# A minibinder against a Vulcanisaeta GINS subunit domain-containing protein

The starting design was a 75-residue, three-helix minibinder that lay against a GINS subunit domain-containing protein from Vulcanisaeta, mainly through its second helix. All structures and effects described here came from computation, not from experiment.

Target sequence: MGFSYLMPSVRAVLTRDVDGVDLGIISIAPAKAGSVINAPPNVLEVLIKRGVASLLDEDRVGNEEILKRVWLENRAPSELRELPRDFYVRARLSMVGGDQKSVRIYAQQLRELAQLRLRKILTLLSVNPSIADSRDFLDKLTIEEEELVKSIAPIIKEFLNAVVGLQ

Starting design: SREEQKRALRAAAREERELIRARLGGELSPAQLEQALQLFLARLYVDYLDGEVPVADEDSLRRWVERKRRERARR

Predicted complex (target, then binder):
């Protein structure tokens, strides 16, 4: 079980010129510093750490935004707030290059947000696992959360059917 | 030369793709295998951009690839 899907590509701006190479699953076209590229998060993590690229400022997830999101989730304990599909991906990339102490604090707060949302998601699934088929519900989820829901909902349905003897 | 470095990079990428599929293909999903390869290949690529791919002899190239594999294992 675990997360076995491809993560969404994220925008970044090159901070230096790059020449092209085709490595198969990574194919990089030549580009000048200042060019905007889209790449998988695992690739961008390395490029950002080595000073080849940086996130666009508008795509960064700051610590204040995470704290605001935690606060909003706590204000409506029975309601799941919407997050962009790539929110966690952009948050993880926003930590790259930070000092060790700042990254640890950031990660703790991101974990708190993720766990708070996970609790809500699991509660909703336990009441009605068919919400996994609801567009309105899925539209509130990040890609990681959607994959979790799609993986777990069938298991919950099977458990409930086994308990009550339906289907 | 830069072309020699590119050839070494492509060869290392092909070798690692085969190695990961052979060693982990039964334990990881296709997406997990791709993610592991993306990280490894990105590390090779930035070394290439920095001119750090050793091309003078086969032992130096092998040690470079083994170092990158050890970096992956620490994750």
């Amino acid at each position: 079980m675990g997360f076995s899907y491809l993560m969404p590509s994220v925008r970044a701006v090159l901070t230096r010129d790059v020449d092209g190479v085709d490595l198969g699953i990574i194919s990089i076209a030549p580009a000048k510093a200042g060019s905007v590229i889209n790449a998988p998060p695992n690739v961008l993590e390395v490029l950002i750490k080595r000073g080849v690229a940086s996130l666009l400022d508008e795509d960064r997830v700051g610590n204040e935004e995470i704290l605001k999101r935690v606060w909003l989730e706590n204000r409506a304990p029975s309601e799941l707030r919407e997050l962009p599909r790539d929110f966690y991906v952009r948050a993880r990339l926003s930590m790259v290059g930070g000092d060790q102490k700042s990254v640890r604090i950031y990660a703790q707060q991101l974990r708190e947000l993720a766990q708070l949302r996970l609790r809500k998601i699991l509660t909703l699934l336990s009441v009605n696992p068919s919400i996994a088929d609801s567009r309105d519900f899925l539209d509130k989820l990040t890609i990681e959360e959607e994959e979790l829901v799609k993986s777990i909902a069938p298991i919950i349905k099977e458990f409930l059917n086994a308990v009550v003897g339906l289907q | 030369s830069r072309e020699e470095q590119k050839r070494a990079l492509r060869a290392a990428a092909r070798e690692e793709r085969e190695l990961i599929r052979a060693r982990l293909g039964g334990e990881l999903s296709p997406a997990q295998l791709e993610q592991a390869l993306q990280l490894f290949l990105a590390r090779l690529y930035v070394d290439y951009l920095d001119g750090e791919v050793p091309v003078a002899d086969e032992d130096s190239l092998r040690r470079w690839v083994e170092r990158k594999r050890r970096e992956r294992a620490r994750r």

Binder L9 and A13 in helix 1, with L37, L41 and Y45 in helix 2, covered a hydrophobic target loop bearing V21, L23, I25, I26 and I28. Binder Q38, A42, R43 and V46 rested on the target helix carrying V43 and V46. At the edges, binder R2 and Y48 engaged target D19, while binder D47, D50 and E52 formed salt bridges with target R50.

Each mutant was made from, and compared with, the best design so far, called the reference. All replacements were in the binder.

## 1. Y45->A

Binder Y45 packed against target V21 and I28 and hydrogen-bonded to the backbone of target D19. Replacing it with alanine was predicted to impair binding. A45 only grazed the loop, and binder Y48 lost its hold on target D19. The ring probably filled space that a methyl group could not.

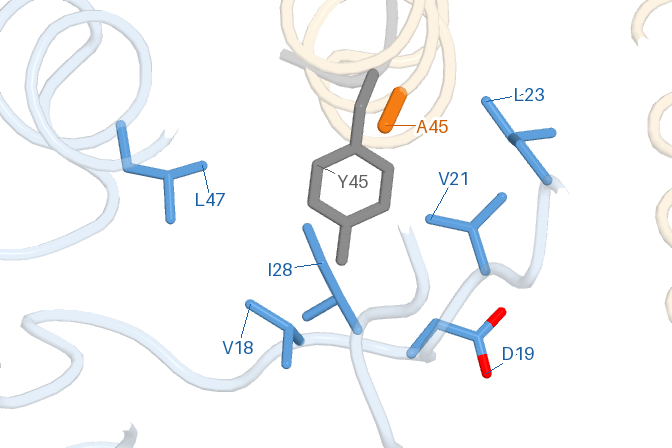
Y45->A near target D19, V21 and I28, with the old side chain gray, the new one orange and target residues blue. Here and below, any dashes link polar atoms that lie close in one sampled model; the text follows the consensus of the predictions, so the two can differ.

## 2. R10->G and A31->F

Binder R10 in helix 1 skimmed target V21, D22 and L23, while A31 in helix 2 rested on target Y5. The mutant came out behind in the prediction. F31 reached target F3, Y5 and L6, but binder Q35 lost its hydrogen bond to the target Y5 backbone. That loss, or a helix loosened by glycine, may have outweighed the added packing.

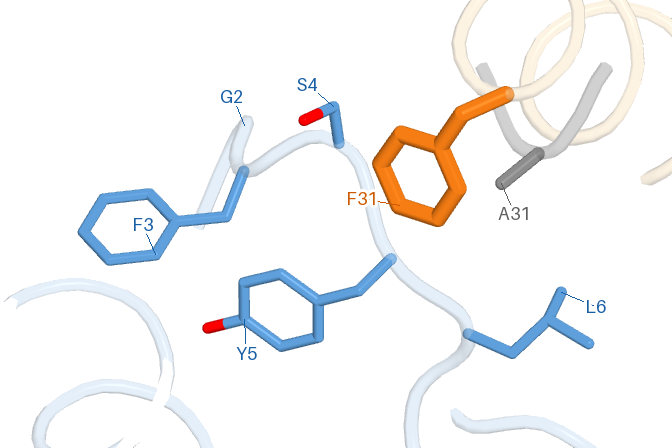
A31->F beside target F3, Y5 and L6.

## 3. R10->I and V46->D

Binder R10 lay at the fringe of the interface, whereas binder V46 packed against target V46 and R50. Predicted binding was greatly reduced, and the mutant could not be placed reliably. Burying a carboxylate in a nonpolar contact was the likelier cause, although the two replacements were not tested separately.

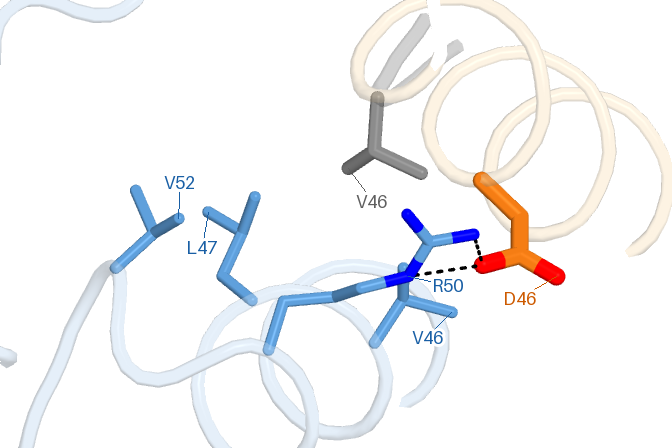
Binder V46->D with target V46, L47, R50 and V52.

## 4. R75->I

The binder's last residue, R75, sat near the like charge of target K49. With isoleucine there, predicted binding was essentially unchanged, and the reference was kept. I75 made no lasting target contact, suggesting that the repulsion at this chain end had mattered little.

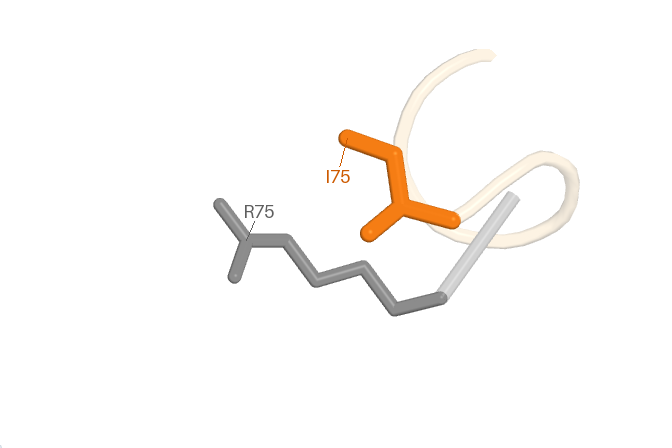
R75->I, with the old binder laid onto the new pose and no target residue close enough to draw.

## 5. Y45->R

Arginine replaced the binder tyrosine that lay on target V21 and I28. This was computed to be strongly unfavorable, and no dependable bound arrangement emerged. Together with the alanine mutant, it suggested that this hydrophobic patch needed a broad, uncharged side chain.

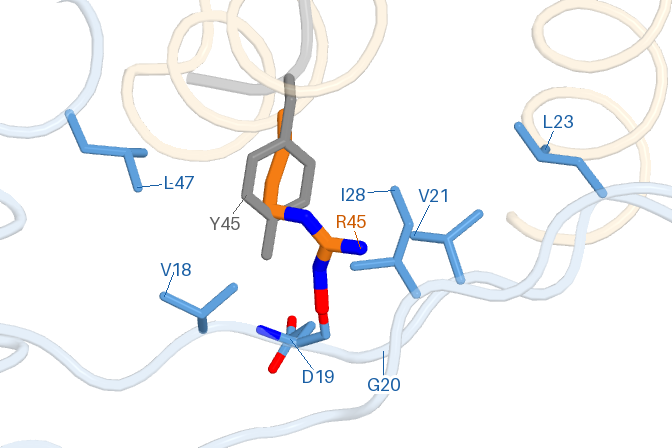
Y45->R among target V18, V21, L23 and I28.

## 6. L37->A

Binder L37 in helix 2 leaned on target I25. The alanine mutant was predicted to bind more tightly and became the reference. A37 still touched target I25, binder Q35 and Q38 gained packing on target N42 and I26 respectively, and binder K6 gained a salt bridge to target D19. Although binder L41 lost target L23, the smaller side chain may have let the helix settle more comfortably.

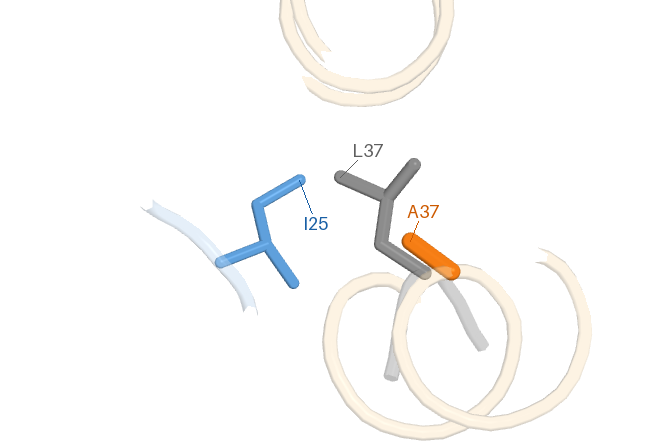
L37->A next to target I25.

## 7. R2->M and D50->G

In the new reference, binder R2 had no steady partner, while D50 formed salt bridges with target R16 and R50. The mutant came out far behind in the prediction, with no well-defined position on the target. Losing the acid between two arginines probably mattered most, though a contribution from M2 could not be excluded.

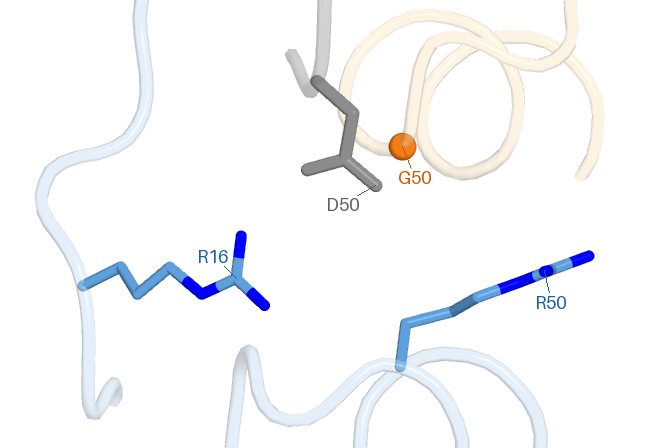
D50->G with target R16 and R50.

## 8. Q35->N and L41->F

Binder Q35 packed against target N42 and made a backbone hydrogen bond to it, while L41 covered target I25 and I26. The pair was predicted to impair binding severely. N35 kept only glancing contacts, F41 traded target I25 for L23, and binder K6 and E52 lost their salt bridges. Either the shorter amide or the bulkier ring could have unseated helix 2.

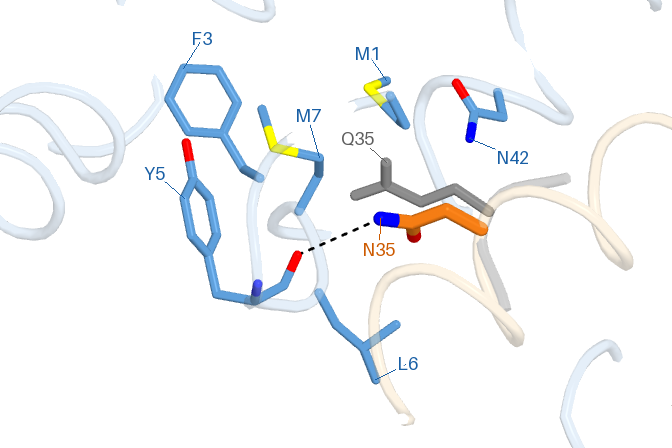
Q35->N near target F3, Y5, L6 and N42.

## 9. D50->P

Proline alone replaced the binder aspartate that bridged target R16 and R50. Predicted binding was sharply reduced, and the model gave no trustworthy complex. Like glycine, proline removed the charge, which supported a role for those salt bridges, although both residues could also have disturbed the end of helix 2.

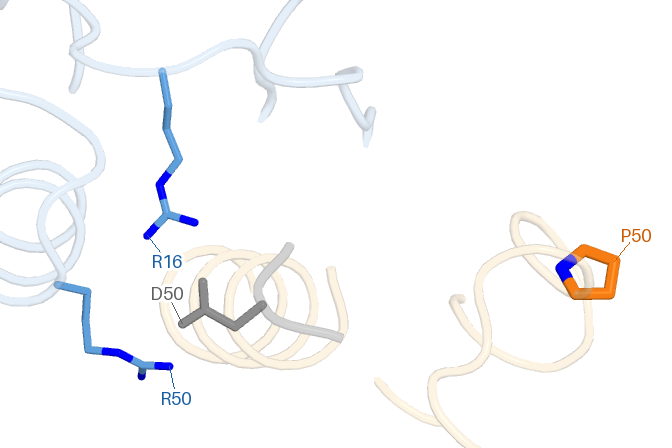
D50->P with target R16 and R50, the mutant laid onto the earlier design's pose.

## 10. E4->R and R43->E

Binder E4 in helix 1 had no regular target contact, and R43 in helix 2 lay against target V46. The double charge reversal came out ahead in the prediction and became the reference, with A37 retained. E43 kept the packing and added salt bridges to target K49 and R50, while R4 found no partner. Matching this basic patch was the likely source of the gain, though neither replacement was tested alone.

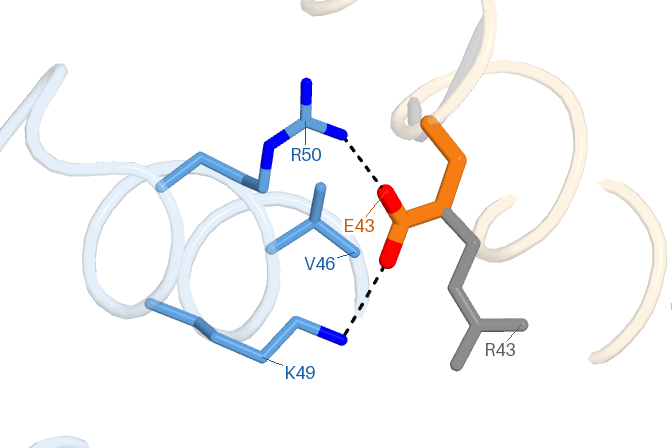
R43->E facing target V46, K49 and R50.

## 11. L41->V and Y48->F

Binder L41 contacted target I25 and I26, and Y48 both packed against and hydrogen-bonded to target D19. The mutant was computed to be roughly neutral and was not carried forward. V41 kept both isoleucine contacts, and F48 rested on target D19 and V21 without the hydrogen bond. The hydroxyl seemed dispensable, unless the replacements offset each other.

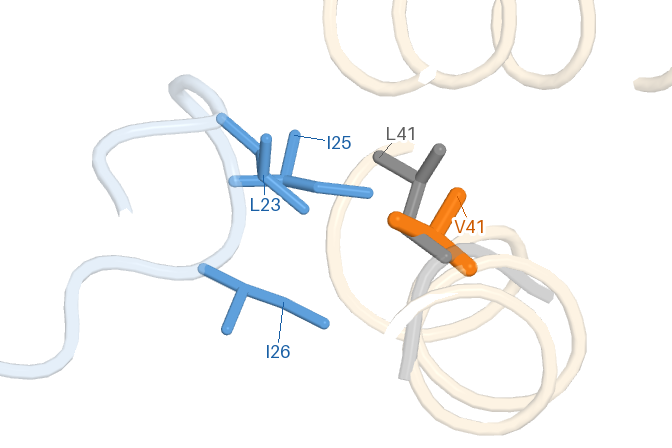
L41->V against target L23, I25 and I26.

## 12. S29->I and Q38->S

Binder S29, in a loop, brushed target F3 and S4, while Q38 nestled among target I26, P40 and V43. This mutant was predicted to bind more weakly. I29 made no steady contact, S38 scarcely reached the target, and binder A42 lost target V43. Serine was probably too short to fill the glutamine's place.

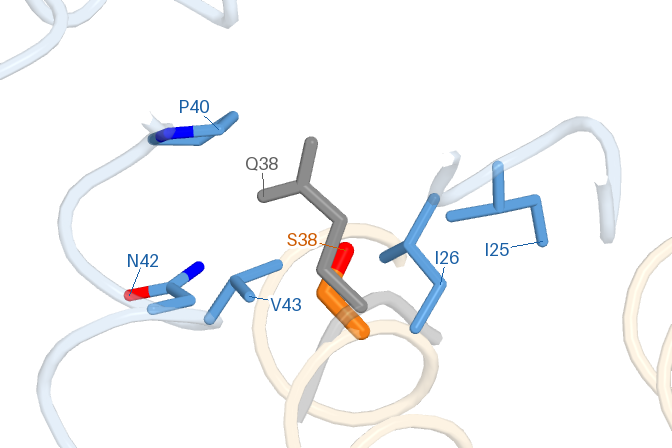
Q38->S with target I26, P40, N42 and V43.

## 13. E34->D and Q35->R

Binder E34 grazed target I25, while Q35 hydrogen-bonded to the target Y5 backbone and lay against target N42. The combination was computed to be unfavorable. D34 stayed peripheral. R35 gained a hydrogen bond to target N42 and a salt bridge to target E45, but lost the backbone bond and approached target R92. That repulsion, with packing lost along the hydrophobic loop, may have outweighed the new bonds.

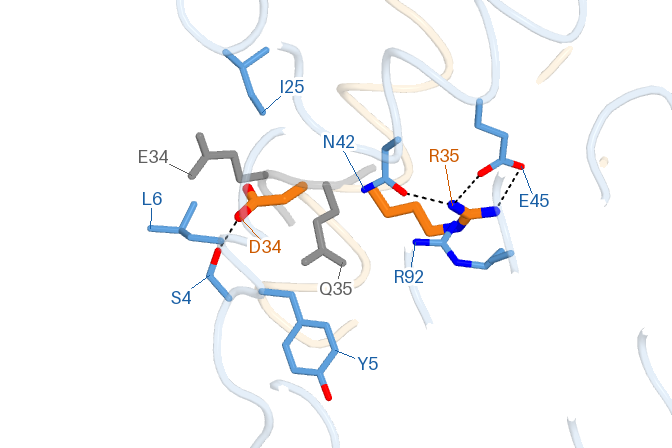
Q35->R and E34->D with target Y5, I25, N42, E45 and R92.

## 14. Q38->F

Phenylalanine replaced the binder glutamine lodged among target I26, P40 and V43. The mutant was predicted to bind far more weakly. F38 kept those contacts and added target I25, but binder A37 lost that residue and binder E43 lost its bridges to target K49 and R50. The rigid ring may have wedged helix 2 out of position.

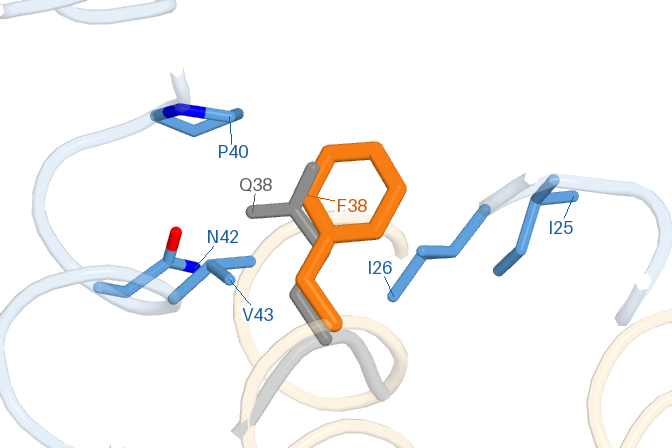
Q38->F among target I25, I26, P40 and V43.

## 15. L41->E and Y45->W

Binder L41 lay on target I25 and I26, and Y45 on target V21 and I28. Predicted binding was reduced. E41 hydrogen-bonded to the backbone of target I25 and I26, and W45 extended to target V18 and L47, but binder L9, A37 and Q38 each lost a loop contact. Stripping water from the glutamate or accommodating the larger ring may have cost more than the new contacts returned.

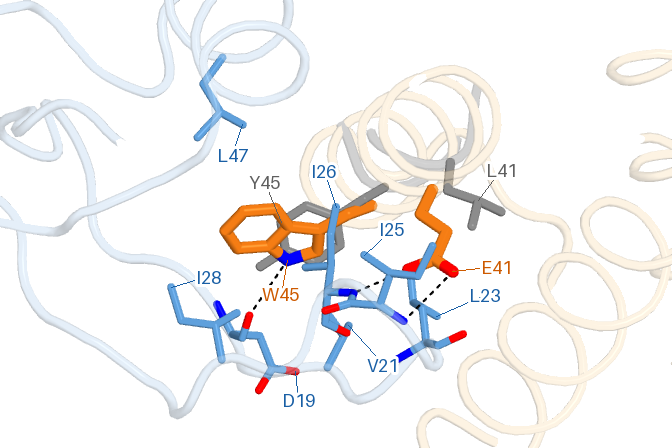
Y45->W and L41->E with target V21, I25, I26, I28 and L47.

## The final design

The best design was mutant 10, which carried E4->R, L37->A and R43->E. It came out far ahead of the starting design in the prediction, with a confidently modelled interface.

Final sequence: SRERQKRALRAAAREERELIRARLGGELSPAQLEQAAQLFLAELYVDYLDGEVPVADEDSLRRWVERKRRERARR

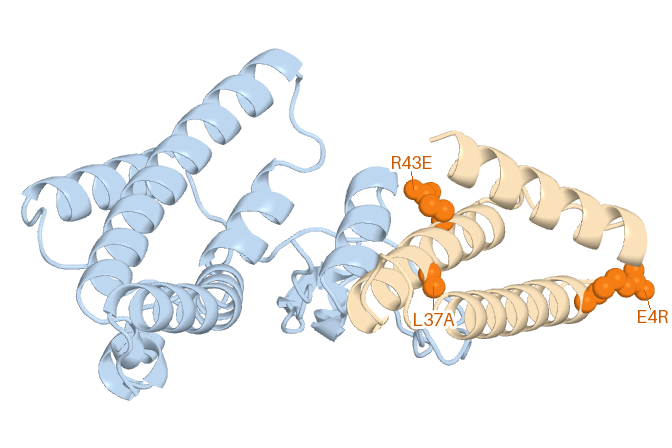
The whole final complex, with the target pale blue, the binder pale orange and the side chains that differ from the start as orange spheres.

## What the target wants from a binder

The predictions favored a helix 2 that paired snug hydrophobic packing with acidic side chains. Binder E43, D47 and D50 met the basic patch of target R16, K49 and R50. Along the target loop, the favored residues were a small alanine at binder position 37, leucine or possibly valine at 41, tyrosine at 45 and an aromatic ring at 48. Glutamine fared best at 35 and 38, as did valine at 46, though several of these preferences rested on paired replacements.

The predictions argued against charge at binder positions 41, 45 and 46, alanine at 45, a bulky ring at 38, and glycine or proline at 50. Extra contacts at one position were a poor guide when contacts elsewhere were lost.